# Mutating a nanobody against a Bacteroidota helix-turn-helix transcriptional regulator

The target was a helix-turn-helix transcriptional regulator from Bacteroidota.

Target sequence: MQQENSEELSEREREVLQKIALGKTNKEVANELFISTHTVISHRKNITRKLGIKTVSGLTVYAILNQIISMEDIS

Starting nanobody, numbered sequentially: QVQLVESGGGLVQPGGSLRLSCAASRSDLSDYGVGWYRQAPGKERESVASHISDDLITYADSVKGRFTISRDNAKNTVYLQMNSLKPEDTAVYYCTTANFETGEDSWGQGTQVTVSS

The two are predicted to dock like this:
């Protein structure tokens, strides 16, 4: 009951989370994904809601433990 | 720096069970997200399970329904209960942690799990 399979991140949300976990700003994420900053902010809101994580460092923890970013990217 | 020591690996027949333990020291696990990775020979390591909170627990599709991650903060220990083991589960299993405040991660040295007739 504590698994959130129905609330899993979409593919686009995973891409946004990956860049956030690497320390990128909303503008950098928008530029790299070819979307508006408003769209990035919307994806961040959905990620926060789905994961229940409100801090950047918490999102980084999720990304590390779920292989959204590799250990090579962080070192 | 948190130190992590895994135990509980070994040789088991297909369909068998093992319970991996990961004892932490030098830090309180309550400050960390925890997880398990594995790496089979000749393959890249992969995330198996994570326990970020009681409301956010994740599993790789290949282990859902068979593996259960848990933690006991009083014992400062993380567990991975592995049931219905298959030869494809053969790997070195690593306990991992990441600090909620800093994002800094730590890894154990791993414990071998071999599933074979």
């Amino acid at each position: 009951m504590q698994q959130e399979n129905s609330e899993e991140l979409s593919e686009r949300e995973r891409e946004v989370l990956q860049k956030i976990a690497l320390g990128k700003t909303n503008k950098e994420v928008a530029n790299e994904l070819f979307i508006s900053t408003h769209t990035v902010i919307s994806h961040r809101k959905n990620i926060t809601r789905k994961l229940g994580i409100k801090t950047v460092s918490g999102l980084t923890v999720y990304a590390i433990l779920n292989q959204i970013i590799s250990m090579e990217d962080i070192s | 720096q948190v130190q992590l020591v895994e135990s509980g690996g070994g040789l088991v027949q297909p369909g068998g069970s093992l319970r991996l333990s990961c004892a932490a020291s030098r830090s309180d696990l309550s400050d960390y997200g925890v997880g398990w990775y594995r790496q089979a020979p000749g393959k890249e390591r992969e995330s198996v399970a994570s326990h970020i909170s009681d409301d956010l627990i994740t599993y790789a599709d290949s282990v859902k329904g068979r593996f259960t991650i848990s933690r006991d903060n009083a014992k400062n220990t993380v567990y991975l209960q592995m049931n219905s083991l298959k030869p494809e589960d053969t790997a070195v299993y690593y306990c991992t942690t990441a600090n909620f405040e800093t994002g800094e991660d730590s890894w154990g040295q791993g414990t071998q799990v071999t599933v074979s007739s």

Every structure and binding outcome below was predicted by computer, and none was measured.

## 1. S50R and Y59G

The first mutant changed two residues in the nanobody's CDR2. Ser50 lay against target Leu65 and hydrogen-bonded to Asn66, while Tyr59 had no consistent contact. Computed binding went down sharply, and the starting design remained the running best.

No reliable binding pose emerged. Arginine may have been too long for the serine's site, or glycine may have loosened the nanobody's backbone.

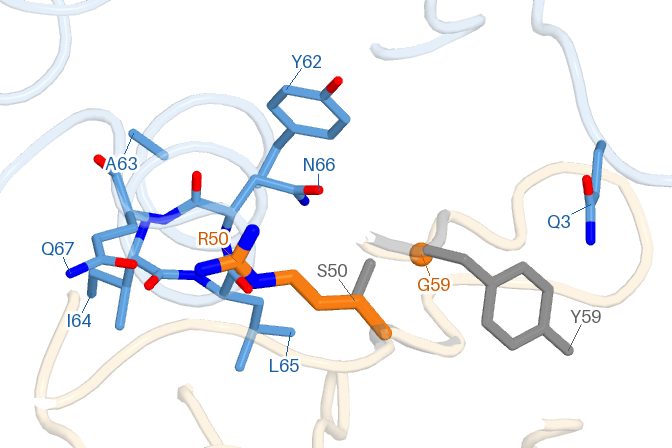
S50R and Y59G overlaid on the earlier pose, with old side chains gray, new ones orange, and target residues including Leu65 and Asn66 blue. These views use one predicted model apiece and draw its polar contacts as dashes; the description keeps to bonds found in a majority of the models.

## 2. G103V

Gly103, in CDR3, only brushed target Val61 and Ile64. Replacing it with valine sent computed binding far down, so the glycine stayed.

The mutant could not be placed on the target with confidence. Glycine allows backbone angles that are difficult for a β-branched residue, so valine may have distorted the loop.

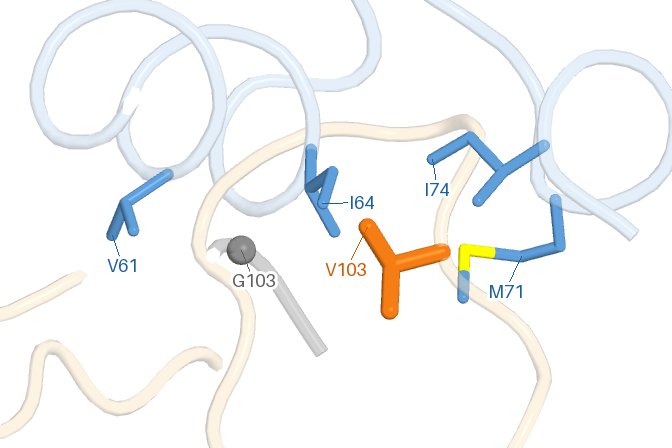
G103V superimposed on the earlier pose, near target Val61 and Ile64.

## 3. F100M

In CDR3, Phe100 rested on target Val61 and hydrogen-bonded through its backbone to Ser57. With methionine there, computed binding went up, and this mutant became the running best.

Met100 kept both interactions and also reached target Gly58, while nanobody Ile52 gained contact with target Leu65. A flexible hydrophobic chain probably followed the helix surface better than a rigid ring.

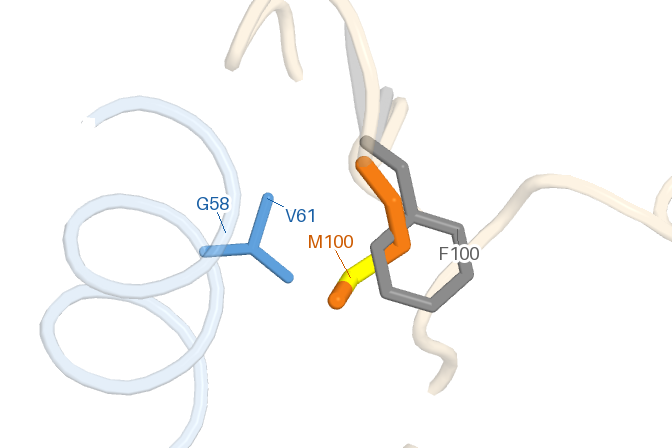
F100M beside target Gly58 and Val61.

## 4. I52L and T96I

Ile52 in CDR2 touched target Tyr62 and Leu65, and Thr96 in CDR3 just grazed that same leucine. Computed binding rose with the pair of mutations, and both joined F100M in the running best.

Leu52 added target Val61 to its contacts, and Ile96 settled against Leu65. Nanobody Met100 gained a backbone-to-backbone hydrogen bond with target Gly58, while nanobody Tyr37 lost its bond to the backbone of target Gln67. Better coverage of the helix's hydrophobic face is a plausible explanation, though neither mutation was tested alone.

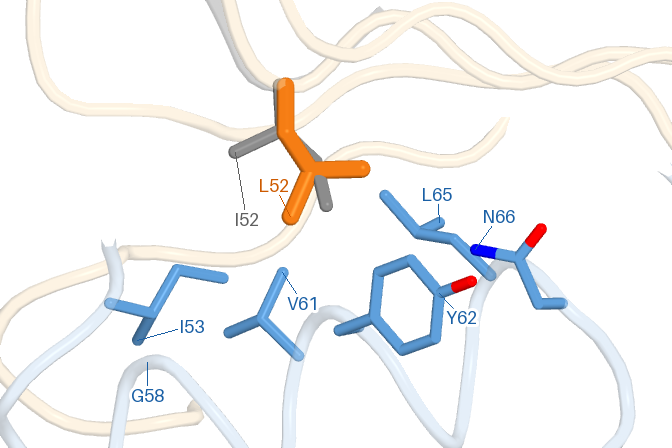
I52L among target Val61, Tyr62 and Leu65.

## 5. S50I and T58V

Both CDR2 residues hydrogen-bonded to target Asn66. Ser50 also touched target Leu65, and Thr58 sat against target Gln2, Gln3 and Asn66. The result was a steep drop in computed binding, and neither mutation was kept.

The prediction gave no trustworthy pose. Removing both hydroxyls may have left target Asn66 without a polar partner, or isoleucine may have crowded nanobody position 50.

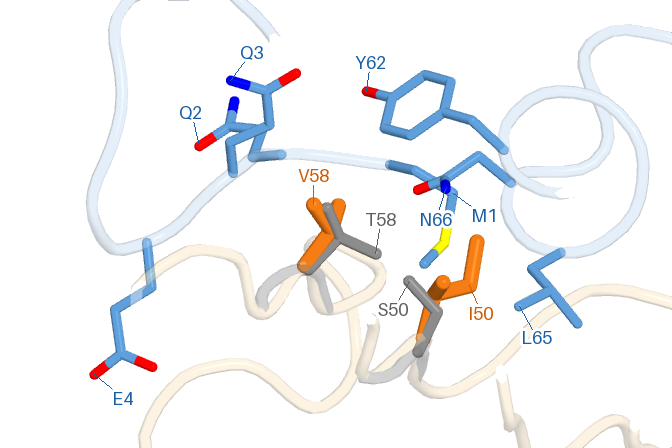
S50I and T58V laid onto the earlier pose, with target Gln2, Gln3, Leu65 and Asn66.

## 6. T102I

Thr102 in CDR3 made only glancing contact with target Ser57. Isoleucine took computed binding far below that of the running best and was discarded.

Ile102 found no steady partner. Nanobody Met100 and Glu101 lost their backbone hydrogen bonds to target Ser57, and Met100 also lost its bond to Gly58. New packing of Met100 on target Ser57 and Thr60, and a restored bond from nanobody Tyr37 to target Gln67, did not compensate. The threonine probably helped hold the loop in its hydrogen-bonding shape.

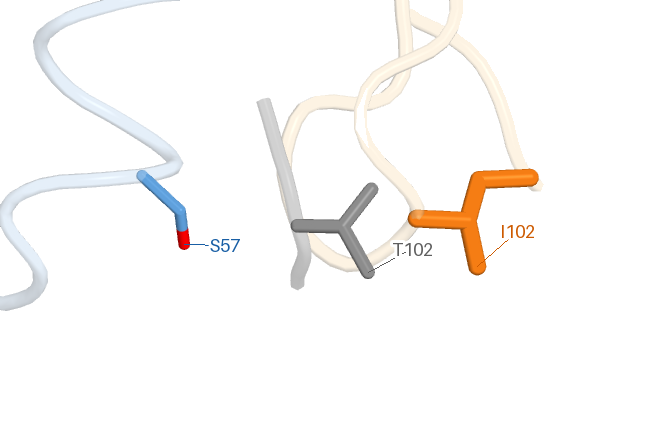
T102I near target Ser57.

## 7. T58A

This mutation shortened CDR2's Thr58, which contacted target Gln2 and Gln3 and both touched and hydrogen-bonded to Asn66. Computed binding went up, and Ala58 entered the running best.

The alanine lay against target Met1 and Gln3, and its neighbours Ile57 and Tyr59 gained contact with target Glu4. Position 58's hydrogen bond disappeared, as did contact between nanobody Ser47 and target Asn66. A smaller side chain may have let the target's N-terminal segment lie closer along CDR2, with Ser50 still available to partner the asparagine.

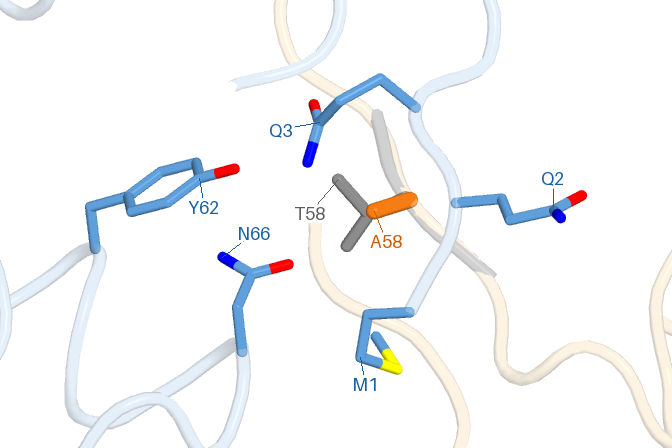
T58A with target Met1, Gln2, Gln3 and Asn66.

## 8. V34I and S50V

Val34 in CDR1 scarcely reached target Leu65, whereas Ser50 in CDR2 pressed on it and bonded to target Asn66. Together these mutations lowered computed binding greatly, leaving the running best unchanged.

No dependable pose was found. Valine cannot make serine's side-chain hydrogen bond, which is one likely cause, but extra bulk at position 34 could also have disturbed the nanobody's own packing.

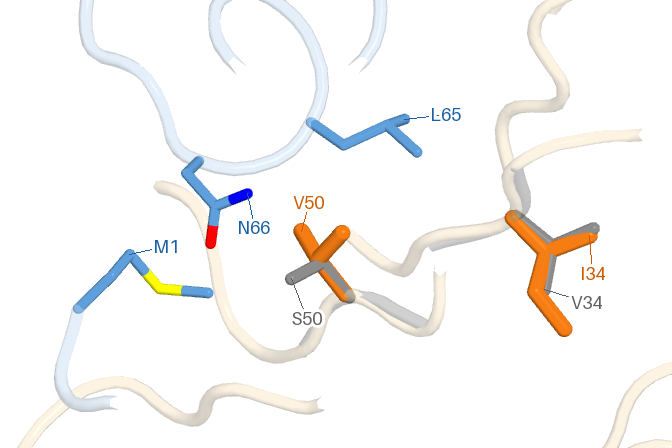
V34I and S50V overlaid on the earlier pose, near target Leu65 and Asn66.

## 9. G35S

CDR1's Gly35 was in marginal contact with target Leu65. When it became serine, computed binding fell steeply, and the mutation was dropped.

The modelled complex was too uncertain to supply new contacts. The absence of a side chain here may be what leaves room for the target leucine, making even serine an obstacle.

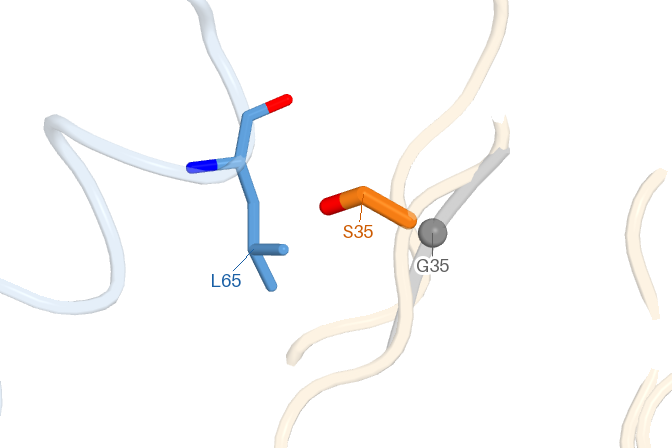
G35S placed on the earlier pose beside target Leu65.

## 10. G103I

In the running best, CDR3's Gly103 skimmed target Ser57, Val61 and Ile64. Computed binding went down with isoleucine, so glycine was retained.

Ile103 packed against target Ser57, Thr60 and Val61, and nanobody Ser47 regained contact with target Asn66. These added contacts do not explain the decline. Loop strain from β-branching would fit both this result and G103V, although the two were made in different backgrounds and cannot be compared directly.

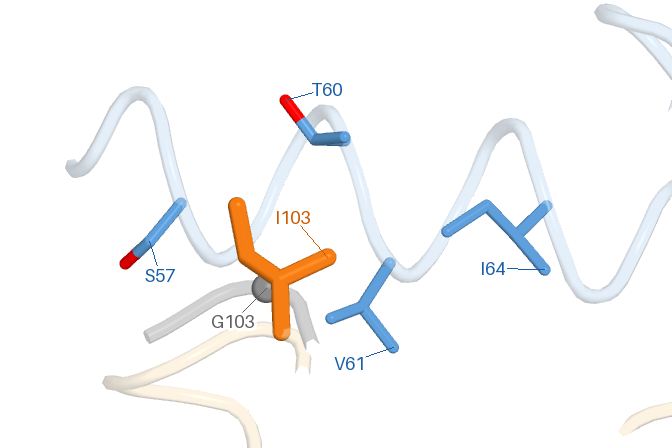
G103I alongside target Ser57, Thr60, Val61 and Ile64.

## 11. M100D

Met100 in CDR3 covered target Gly58 and Val61, with its backbone bonded to Ser57. Aspartate brought a large fall in computed binding, and methionine stayed.

There was no convincing pose to inspect. Phenylalanine and methionine had both offered a nonpolar surface to target Val61. A short, charged side chain would probably lose that packing and be costly to pull out of water.

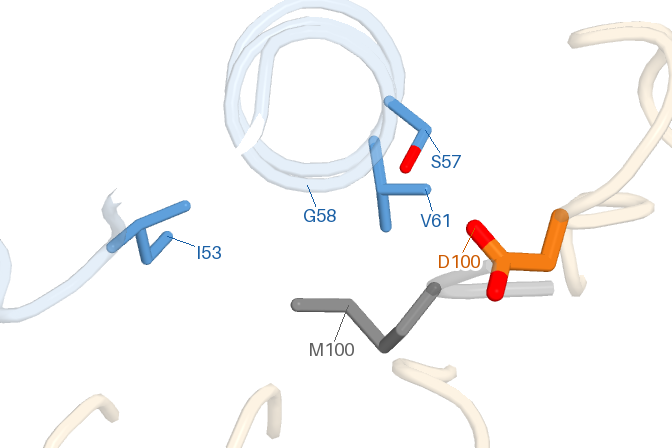
M100D superimposed on the earlier pose, with target Ser57, Gly58 and Val61.

## 12. D105E

Asp105 in CDR3 lightly touched target Ile64 and Ile74. Computed binding held about level with glutamate, and the running best kept its aspartate.

Glu105 made the same faint contacts. At what appeared to be the rim of the interface, lengthening the side chain while keeping its charge seemed to matter little.

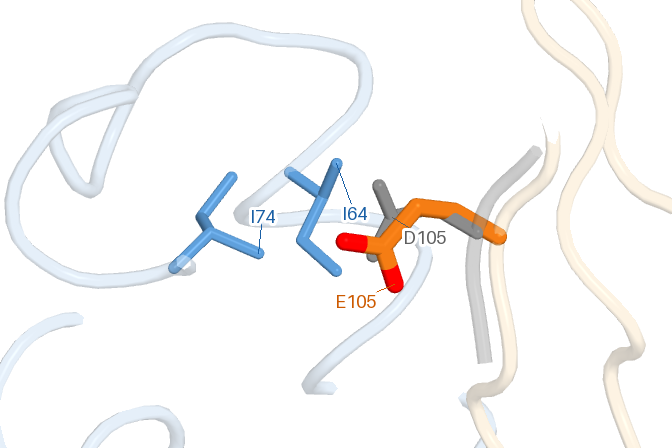
D105E near target Ile64 and Ile74.

## 13. I96F

Here an aromatic ring replaced CDR3's Ile96, which sat against target Leu65. Computed binding dropped a long way, and isoleucine was kept.

Phe96 reached target Ile64, Leu65 and Met71. Nanobody Ser47 gained packing on target Gln67, and Met100's backbone gained a bond to target Thr55. However, framework residues Arg45 and Ser47 lost their backbone hydrogen bonds to that glutamine, and nanobody Tyr37 no longer lay against it. The ring may have wedged the framework out of position, trading well-aligned hydrogen bonds for extra packing.

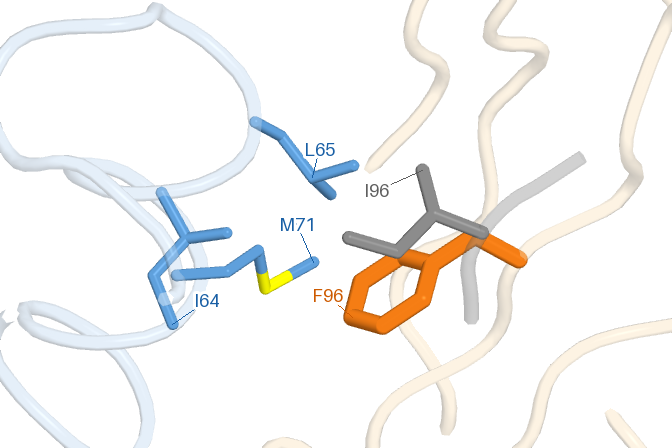
I96F among target Ile64, Leu65 and Met71.

## 14. L52F

Leu52 in CDR2 spanned target Val61, Tyr62 and Leu65. Phenylalanine moved computed binding down and was not carried forward.

Phe52 kept those contacts and added target Ile53, but nanobody Ile57 lost its contact with target Glu4. Since leucine also featured in the mutant that displaced isoleucine, shape probably mattered more here than hydrophobic area alone.

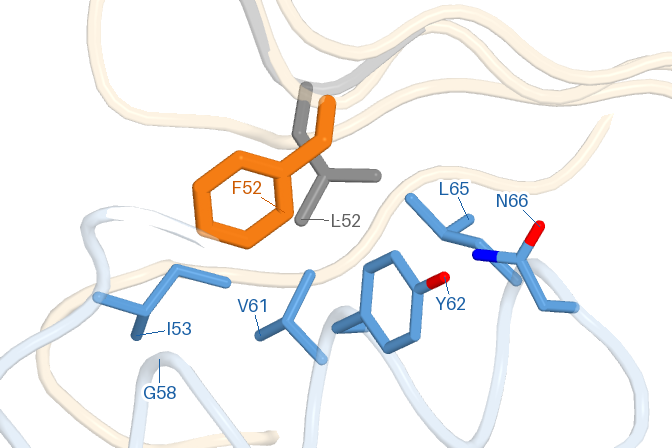
L52F with target Ile53, Val61, Tyr62 and Leu65.

## 15. S50A and L56F

Within CDR2, Ser50 touched target Leu65 and bonded to Asn66, while Leu56 nestled against target Leu51, Ile53 and Tyr62. Computed binding went far down for this mutant, and the running best stood.

Its pose was unreliable. Alanine is too small for crowding to be likely, which suggests either the lost hydroxyl or a poor fit of Phe56. Every Ser50 replacement had come with a second mutation, so the serine's importance remained an inference.

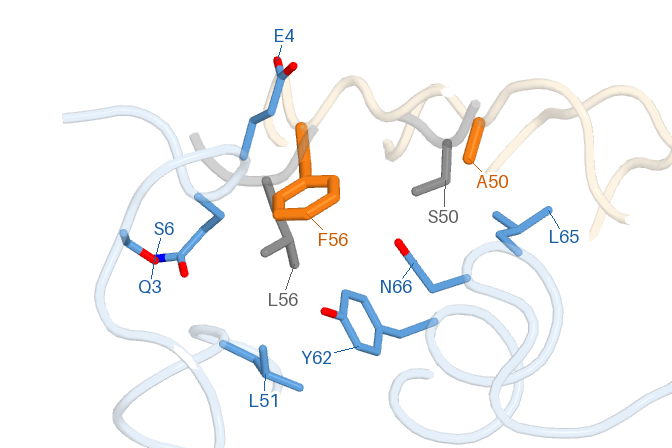
S50A and L56F with target Leu51, Tyr62, Leu65 and Asn66.

## 16. A98W

Ala98 in CDR3 rested on target Val61. Swapping in tryptophan cut computed binding heavily, so the alanine remained.

No well-defined complex was predicted. A space that suited a methyl group probably could not hold an indole ring without pushing the target helix away.

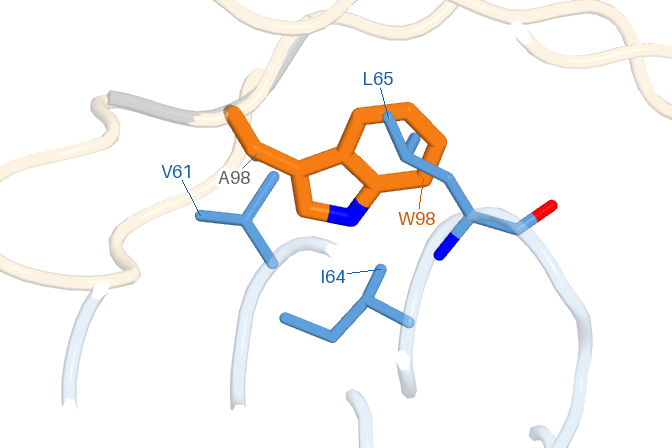
A98W laid onto the earlier pose, near target Val61, Ile64 and Leu65.

## The overall best and what the target wants

The best design carried I52L, T58A, T96I and F100M. Its computed binding was far above that of the starting nanobody, and its interface was predicted with confidence.

Final sequence: QVQLVESGGGLVQPGGSLRLSCAASRSDLSDYGVGWYRQAPGKERESVASHLSDDLIAYADSVKGRFTISRDNAKNTVYLQMNSLKPEDTAVYYCITANMETGEDSWGQGTQVTVSS

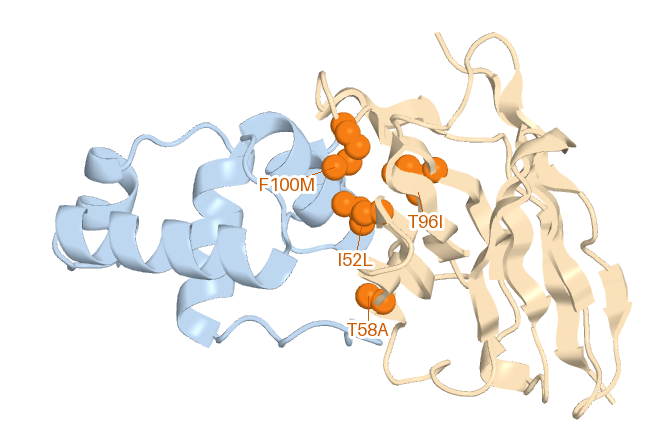
The whole final complex, with the target pale blue, the nanobody pale orange, and side chains that differ from the start as orange spheres.

The predictions favor moderately sized hydrophobic side chains over the target helix bearing Gly58, Val61, Tyr62 and Leu65. On the nanobody, that means Leu52, Ile96 and a flexible Met100, with Leu56 extending the patch to target Leu51 and Ile53. They favor small nanobody residues where room or loop shape appears limiting: Gly35, Ala58, Ala98 and Gly103.

They also favor keeping the surrounding hydrogen bonds. Nanobody Ser50 partners target Asn66, the Arg45 and Ser47 backbones hold target Gln67, and the Tyr37 and Ser47 side chains reach the target backbone. The backbones of nanobody Met100 and Glu101 engage target Ser57, apparently helped by Thr102 in the same loop, while those of nanobody Ile57 and Tyr59 pair with the target's N-terminal segment.

In the binder, the predictions argue against aromatic rings at 52, 96 and 98, aspartate at 100, serine at 35, and β-branched hydrophobic residues at 102 and 103. Less certainly, they argue against replacing Ser50. Extra contacts appear worthwhile only when the hydrogen bonds to target Ser57 and the side chain of Gln67 survive, and even then they do not guarantee higher computed binding.